A binder for this site on an exonuclease from candidate division NC10 had to solve a mixed chemical problem: covering a tryptophan and its aliphatic neighbours, on a surface of helices and loops, while satisfying the acidic side chains and backbone polar groups around them. All structures and changes in binding described here were computed, and none was checked by measurement.

The target sequence was: MKAYLDIETSFDGAITVVGLYAADRGLIQLVGTKISDVTVWQALEGVDTVCTYNGSRFDLPVIRRRLGLDLRATLQSHDLMYTCWRHRLFGGLKRVEEQLSIPRRSKGVDGIEAMRLWSRYEDGGDEEALQVLLTYNGEDVLNLPVLEARLVELESTYARRD

The starting design, a 68-residue minibinder, was: MEALIAKLGRKARGNPLARRVYEKMERSGNAEPLRLATRVHLHEGLISERDAERLLAYAEREARRERQ

Folding the sequences together gives this model.
Amino acid sequence: MKAYLDIETSFDGAITVVGLYAADRGLIQLVGTKISDVTVWQALEGVDTVCTYNGSRFDLPVIRRRLGLDLRATLQSHDLMYTCWRHRLFGGLKRVEEQLSIPRRSKGVDGIEAMRLWSRYEDGGDEEALQVLLTYNGEDVLNLPVLEARLVELESTYARRD
Amino acid sequence: MEALIAKLGRKARGNPLARRVYEKMERSGNAEPLRLATRVHLHEGLISERDAERLLAYAEREARRERQ
């Protein structure tokens, strides 16, 4: 079974949200102190492949460094960024979404704003800032299966010629 | 140490979370699945803190051997 994963971090590099989607359980978001090697493993129950965008270079190394959890030692990793590069889709997830006409509602939120939203929540108890952050993370996660489906379609077209 | 590792297998019966990581550890023999299995067993109340400390120390020694 496949799960789609995206994390958020604070300005000091702590993991603030672990977002995960799988078809049998929907979107799961672990927030702040609920994040541990065990709770991430619990959320990945029955999963054999973890799918990310750029997770080989960011999400998985950060999880290993901060939680001591090496997901590549127990699961397979599928990084859609490299599949995108093979199809000449560059410039990051949001740029690739535009090239493939994948809709996005969280306009105006990027990684820096995500970190500011966390600071407002953590320092000031701003629950609305947390909800905006969770919406942003959730959209990044839920767009990954859409992106993957578009890449499979592209690969089918090229496989017919090759 | 072999007896403690076998205990992980016995205690994992009836716990899908623990069984899954134990099976990965058993197939590979690698340090990280052993470390994670120990952490999961402890969290689920399947082993004592003392047993977990001994298993984690062993897993760290195995991790160092794997890096050499």

The binder presented its second and third helices to the target. Its L17, R20, V21 and L36 surrounded target W41, its R35 and R39 formed salt bridges with target D37, and its H43 rested on target V38. Each design was made from the current lead, initially this starting sequence, and compared with it. Mutations always refer to the binder.

The first design was L17Y/K24T. L17 had lain against target W41 and Q42, while K24 had touched target T74 and hydrogen-bonded to its backbone. The prediction was that the pair may render the binder less potent than the current lead. No reliable pose emerged, so the new contacts were unknown. Tyrosine may have been too bulky, or threonine too short to reach the backbone.

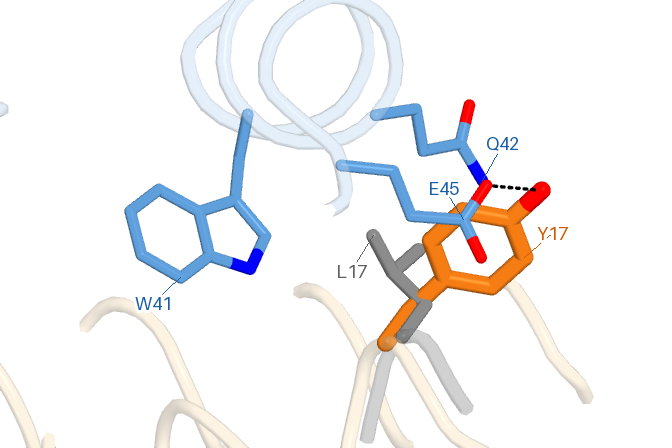
L17Y is shown near target W41, Q42 and E45, with the old side chain gray, the new one orange and target residues blue, as in all the close-ups. Each close-up shows one of several predicted models, with close polar atoms joined by dashes; the text goes by what most predictions agree on, which may be fewer bonds.

In L36F/E44D, the leucine had contacted target W41 and L69, and the glutamate had only grazed target Q42. Relative to the current lead, the mutations made a poorer predicted binder. Its placement was uncertain, but a rigid aromatic ring might have fitted badly in the space leucine had filled.

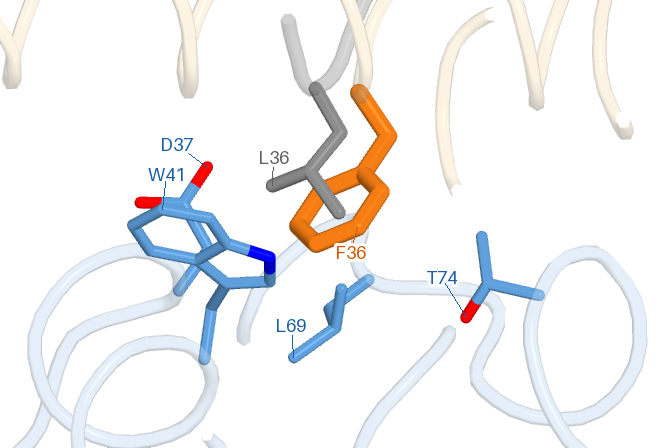
L36F is shown with target D37, W41, L69 and T74.

H41L/H43M replaced two histidines on the third helix. Binder H41 had made no lasting target contact, whereas H43 had leaned on target V38. Carrying both mutations, the binder was impaired in predicted binding and could not be positioned with confidence. Methionine is a reasonable partner for valine in principle, so the contacts offered no clear explanation.

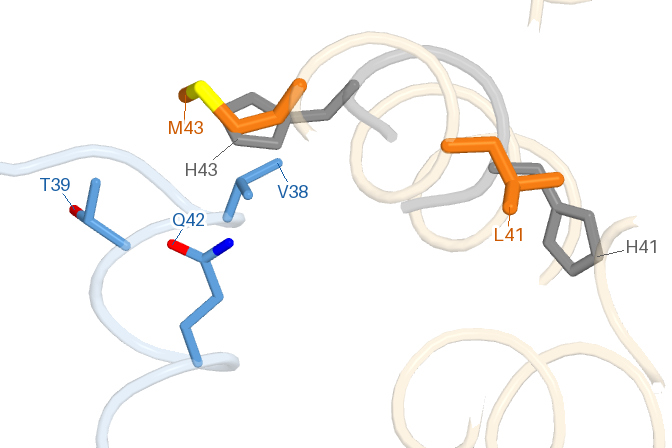
H43M and H41L are shown with target V38, T39 and Q42.

E32D/L36N came next. E32 had hydrogen-bonded to the backbone of target D70 and touched D70 and A73, while L36 had covered target W41 and L69. Modelled together, the mutations appeared to impair binding, and no dependable pose was found. Aspartate has less reach than glutamate, and asparagine would put a polar amide against hydrophobic partners; either could have been costly.

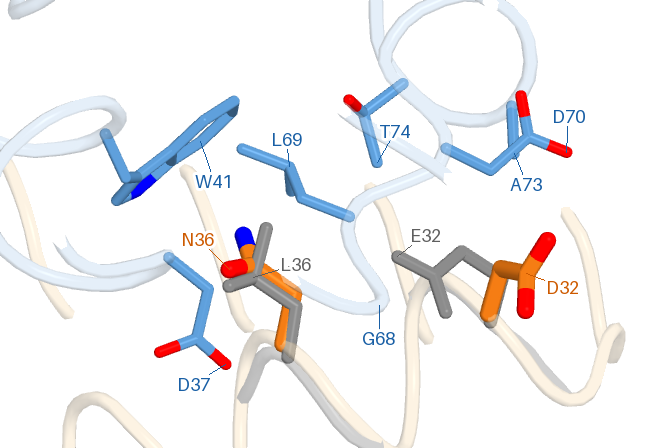
L36N and E32D, laid onto the earlier design's pose, are shown with target D37, W41, G68, L69, D70, A73 and T74.

V21I/L36F enlarged two residues that had both touched target W41. The binder bearing them was predicted to engage the target less tightly than the current lead, with its orientation unresolved. Crowding at the tryptophan was a plausible cause, although L36F was never tested without a second mutation.

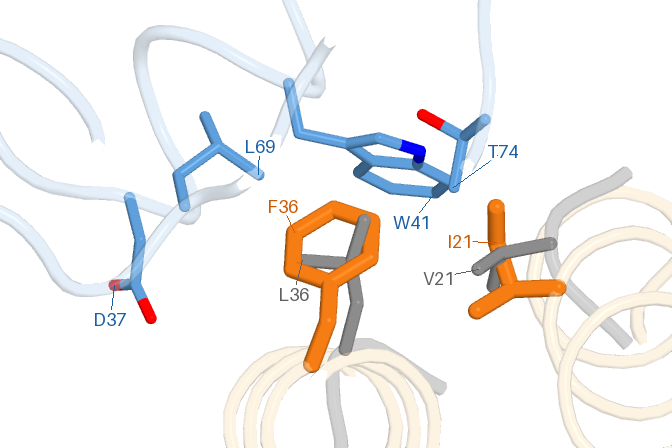
L36F and V21I are shown with target D37, W41, L69 and T74.

L17Q/H43A altered the residues that had met target W41 and Q42 and target V38, respectively. This variant, the calculation suggested, may well bind less tightly than the current lead. Without a trustworthy pose, one could only infer that a polar glutamine and a small alanine offered less hydrophobic cover.

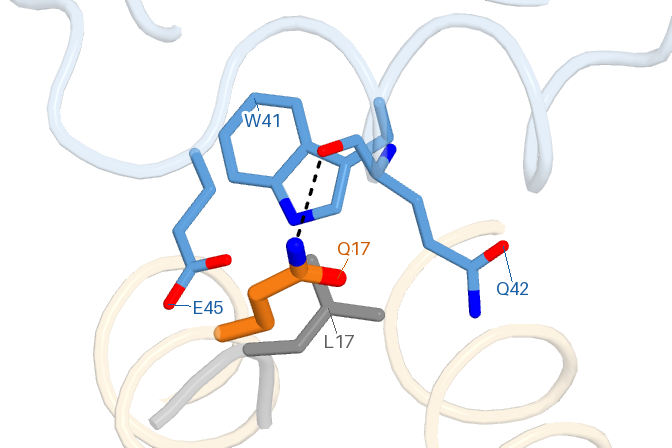
L17Q is shown with target W41, Q42 and E45.

In P16T/E32Y, the proline had just brushed target E45, and the glutamate had bonded to the backbone of target D70. The computed result was that these mutations may leave the binder less potent than the current lead. The complex was poorly defined. Tyrosine probably could not reproduce the carboxylate's hydrogen-bond geometry, and losing proline could also have altered the start of the second helix.

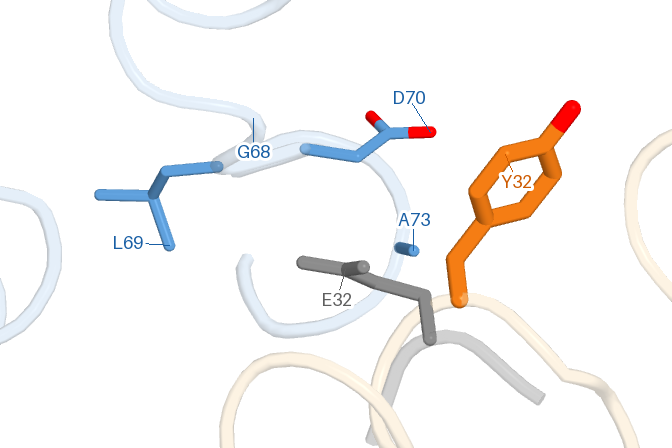
E32Y is shown with target G68, L69, D70 and A73.

P16H/L17S changed adjacent residues, one at the fringe of target E45 and the other against target W41 and Q42. Relative to the current lead, it was a poorer binder in the model and had no well-supported pose. Small, polar serine would likely have left part of the tryptophan uncovered.

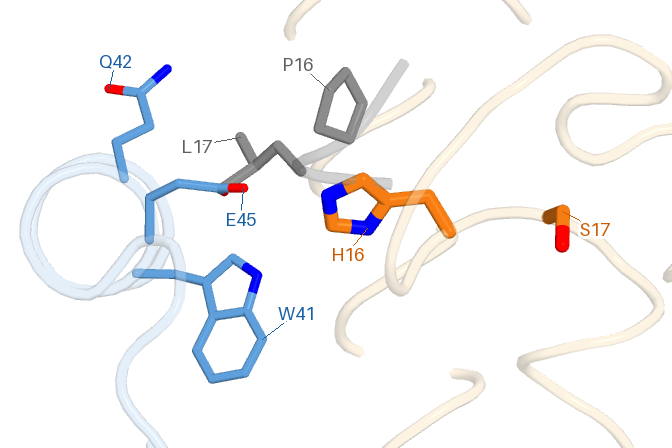
L17S and P16H, laid onto the earlier design's pose, are shown with target W41, Q42 and E45.

P16G/K24T removed the proline near target E45 and the lysine that had reached the backbone of target T74. With these mutations, predicted binding was impaired, and the binder's position remained unclear. Glycine tends to loosen helices and threonine lacks lysine's reach, but their effects could not be separated.

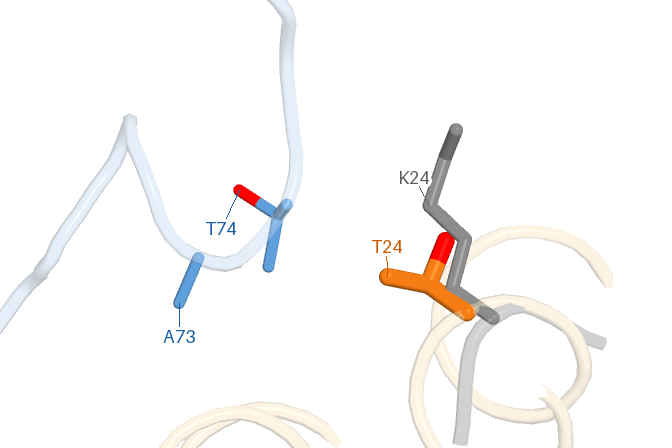
K24T is shown with target A73 and T74.

P16Y/E32R again replaced the proline bordering target E45, along with the glutamate beside target D70 and A73. In the model, the pair appeared to weaken binding and gave no credible arrangement. Arginine might seem suited to a nearby aspartate, but E32 had bonded to that residue's backbone, presumably as an acceptor, a role arginine's side chain cannot fill.

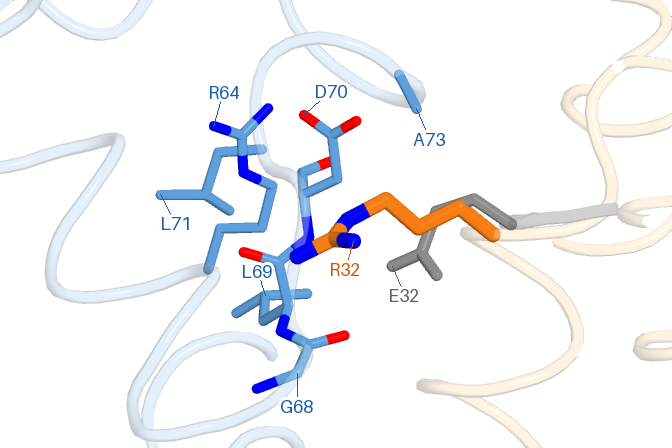
E32R, laid onto the earlier design's pose, is shown with target R64, G68, L69, D70, L71 and A73.

In V21T/E26R, the valine had rested against target W41, and the glutamate had had no consistent target contact. The binder bearing this pair was predicted to engage the target far more tightly, and it became the current lead. T21 hydrogen-bonded to W41, while R26 stayed out of contact. Binder L17 also reached target E45, although R20 lost its contact with target G46 and its bond to the backbone of target V47, and K24 no longer nestled against target T74. Threonine is about the size of valine but carries a hydroxyl, which could accept a hydrogen bond from the indole NH. That was an attractive explanation, though the charge reversal at position 26 may also have contributed.

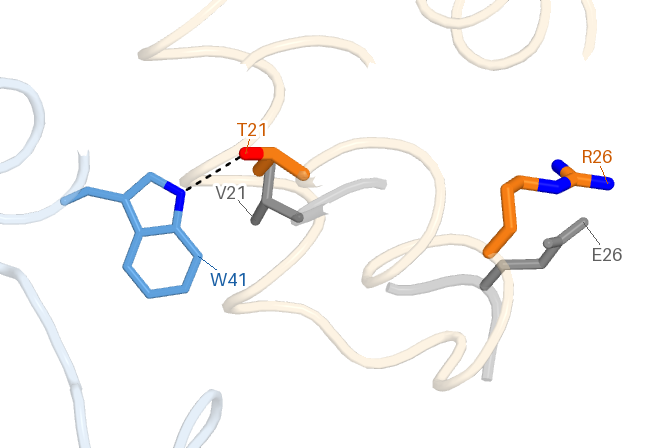
V21T and E26R are shown with target W41.

L17A/T21K replaced the leucine now spanning target W41, Q42 and E45 and the threonine bonded to W41. By prediction, this variant may well bind far less tightly than the current lead. It could not be placed reliably. Alanine offers little surface, and a long, charged lysine was unlikely to mimic threonine's compact hydroxyl.

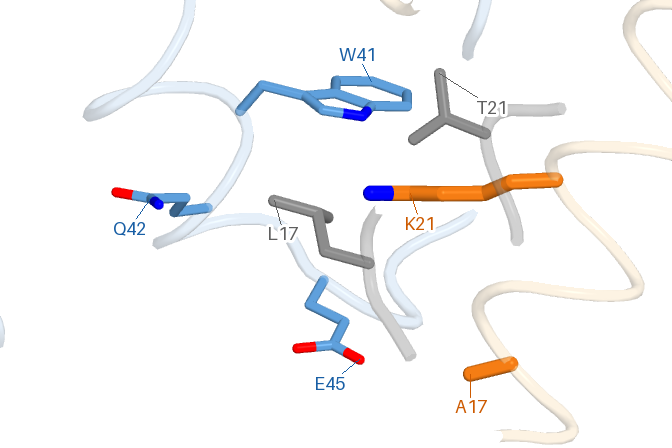
L17A and T21K, laid onto the earlier design's pose, are shown with target W41, Q42 and E45.

L17M/T21V made gentler substitutions at the same two contacts with target W41. The model indicated that they may render the binder far less potent than the current lead. M17 touched target W41 and Q42 but not E45, and V21 touched W41 without a hydrogen bond. Binder R20 gained contacts with target W41, G46 and the L44 backbone, while binder E44 lost a hydrogen bond to target Q42. Because R26 was still present, the result pointed toward the threonine hydroxyl as important, though methionine could have shared the blame.

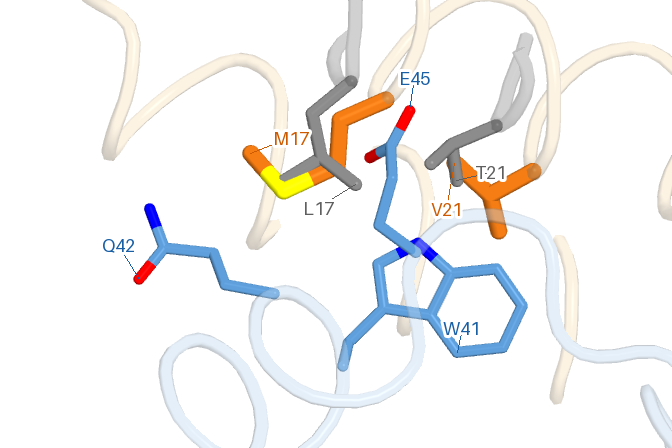
L17M and T21V are shown with target W41, Q42 and E45.

In R20K/R35L, R20 had only skimmed target E45 and G46, whereas R35 had formed a salt bridge with target D37 and a hydrogen bond to the backbone of target G68. Relative to the current lead, the pair made a far poorer predicted binder, with no settled pose. Leucine can make neither polar interaction, which made R35L the likelier culprit.

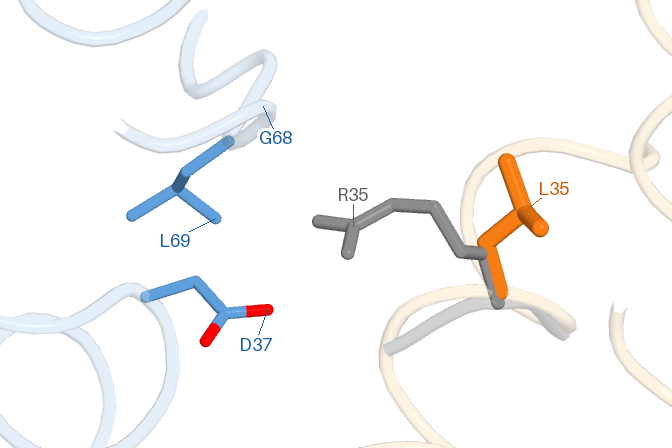
R35L, laid onto the earlier design's pose, is shown with target D37, G68 and L69.

G14Q/P33F changed a glycine with no persistent target contact and a proline that had lightly touched target T74. Carrying both, the binder was improved in predicted binding and became the current lead, retaining T21 and R26. F33 lay against target W41 and T74, while Q14 made no stable contact. Binder N30 gained a hydrogen bond to the backbone of target A73, and binder E32 and R39 gained close contact with target T74 and D37, respectively. Hydrogen bonds from binder K24 to the T74 backbone and from binder E44 to target Q42 were lost. The phenyl ring probably filled space that proline had left open, although glutamine might also have steadied the first helix.

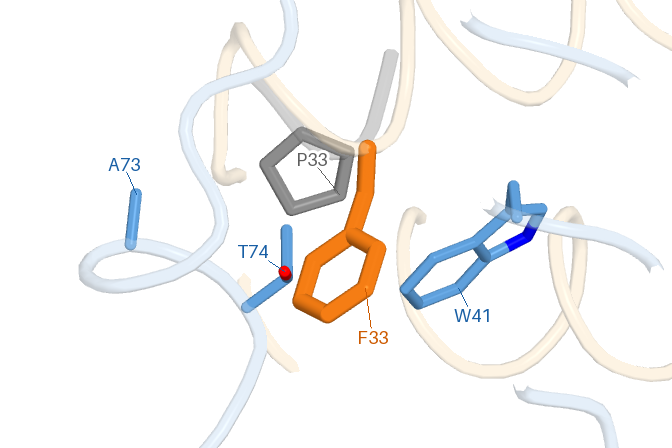
P33F is shown with target W41, A73 and T74.

R19Q/H41A changed two binder residues, neither of which had maintained contact with the target. As modelled, the pair appeared to enhance binding, and it was carried into the current lead. Neither new residue engaged the target, but binder T21 now lay snugly against target W41. Any benefit was presumably indirect, and the contacts did not establish its cause.

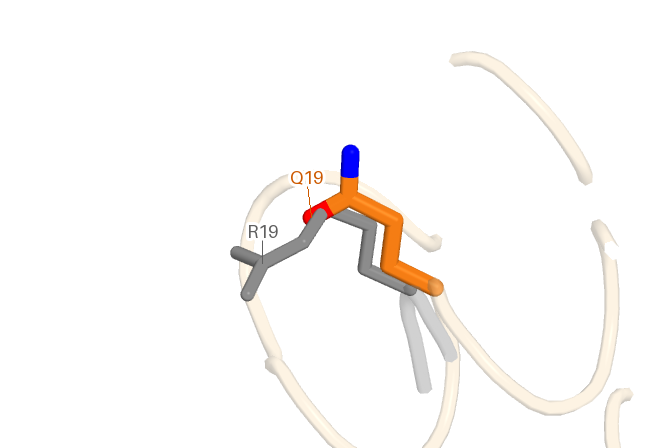
R19Q is shown with no target residue close enough to be drawn.

That design, G14Q/R19Q/V21T/E26R/P33F/H41A, was the best overall. It had a confidently modelled interface and was predicted to bind far better than the start.

Its sequence was: MEALIAKLGRKARQNPLAQRTYEKMRRSGNAEFLRLATRVALHEGLISERDAERLLAYAEREARRERQ

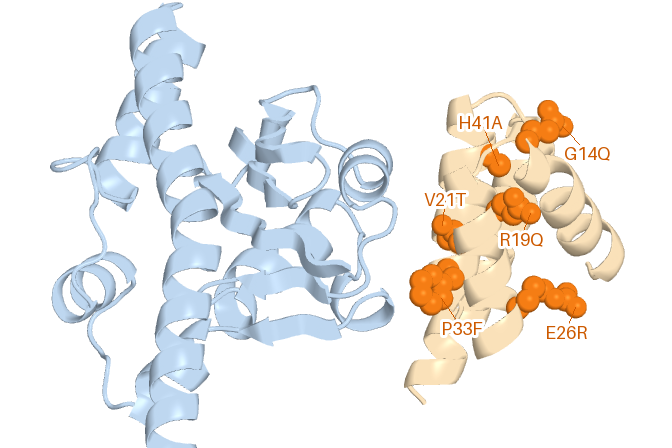
The whole final complex is shown with the target pale blue, the binder pale orange and side chains that differ from the start as orange spheres.

The predictions favored a binder built around target W41, with leucines at 17 and 36, phenylalanine at 33, and a small hydrogen-bonding threonine at 21. Around that core, the favored design used R35 and R39 to pair with target D37, H43 to cover target V38, and N30, E32 and R35 to bond to the target backbone at A73, D70 and G68. In the final model, binder R20 also formed a salt bridge with target E45, and binder E44 again bonded to target Q42. Binder R67 sat near the like charge of target R64, a possible liability that was never tested.

Since mutations always came in pairs, the warnings for individual positions were inferences. The predictions disfavored designs that replaced L17 or L36, whether with aromatic or polar side chains, put a purely hydrophobic or long charged residue at 21, exchanged E32 for aspartate, tyrosine or arginine, or gave up R35, H43, P16 or K24. Overall, they favored close-fitting hydrophobic cover for the tryptophan, a hydroxyl beside it, and positive charge facing target D37.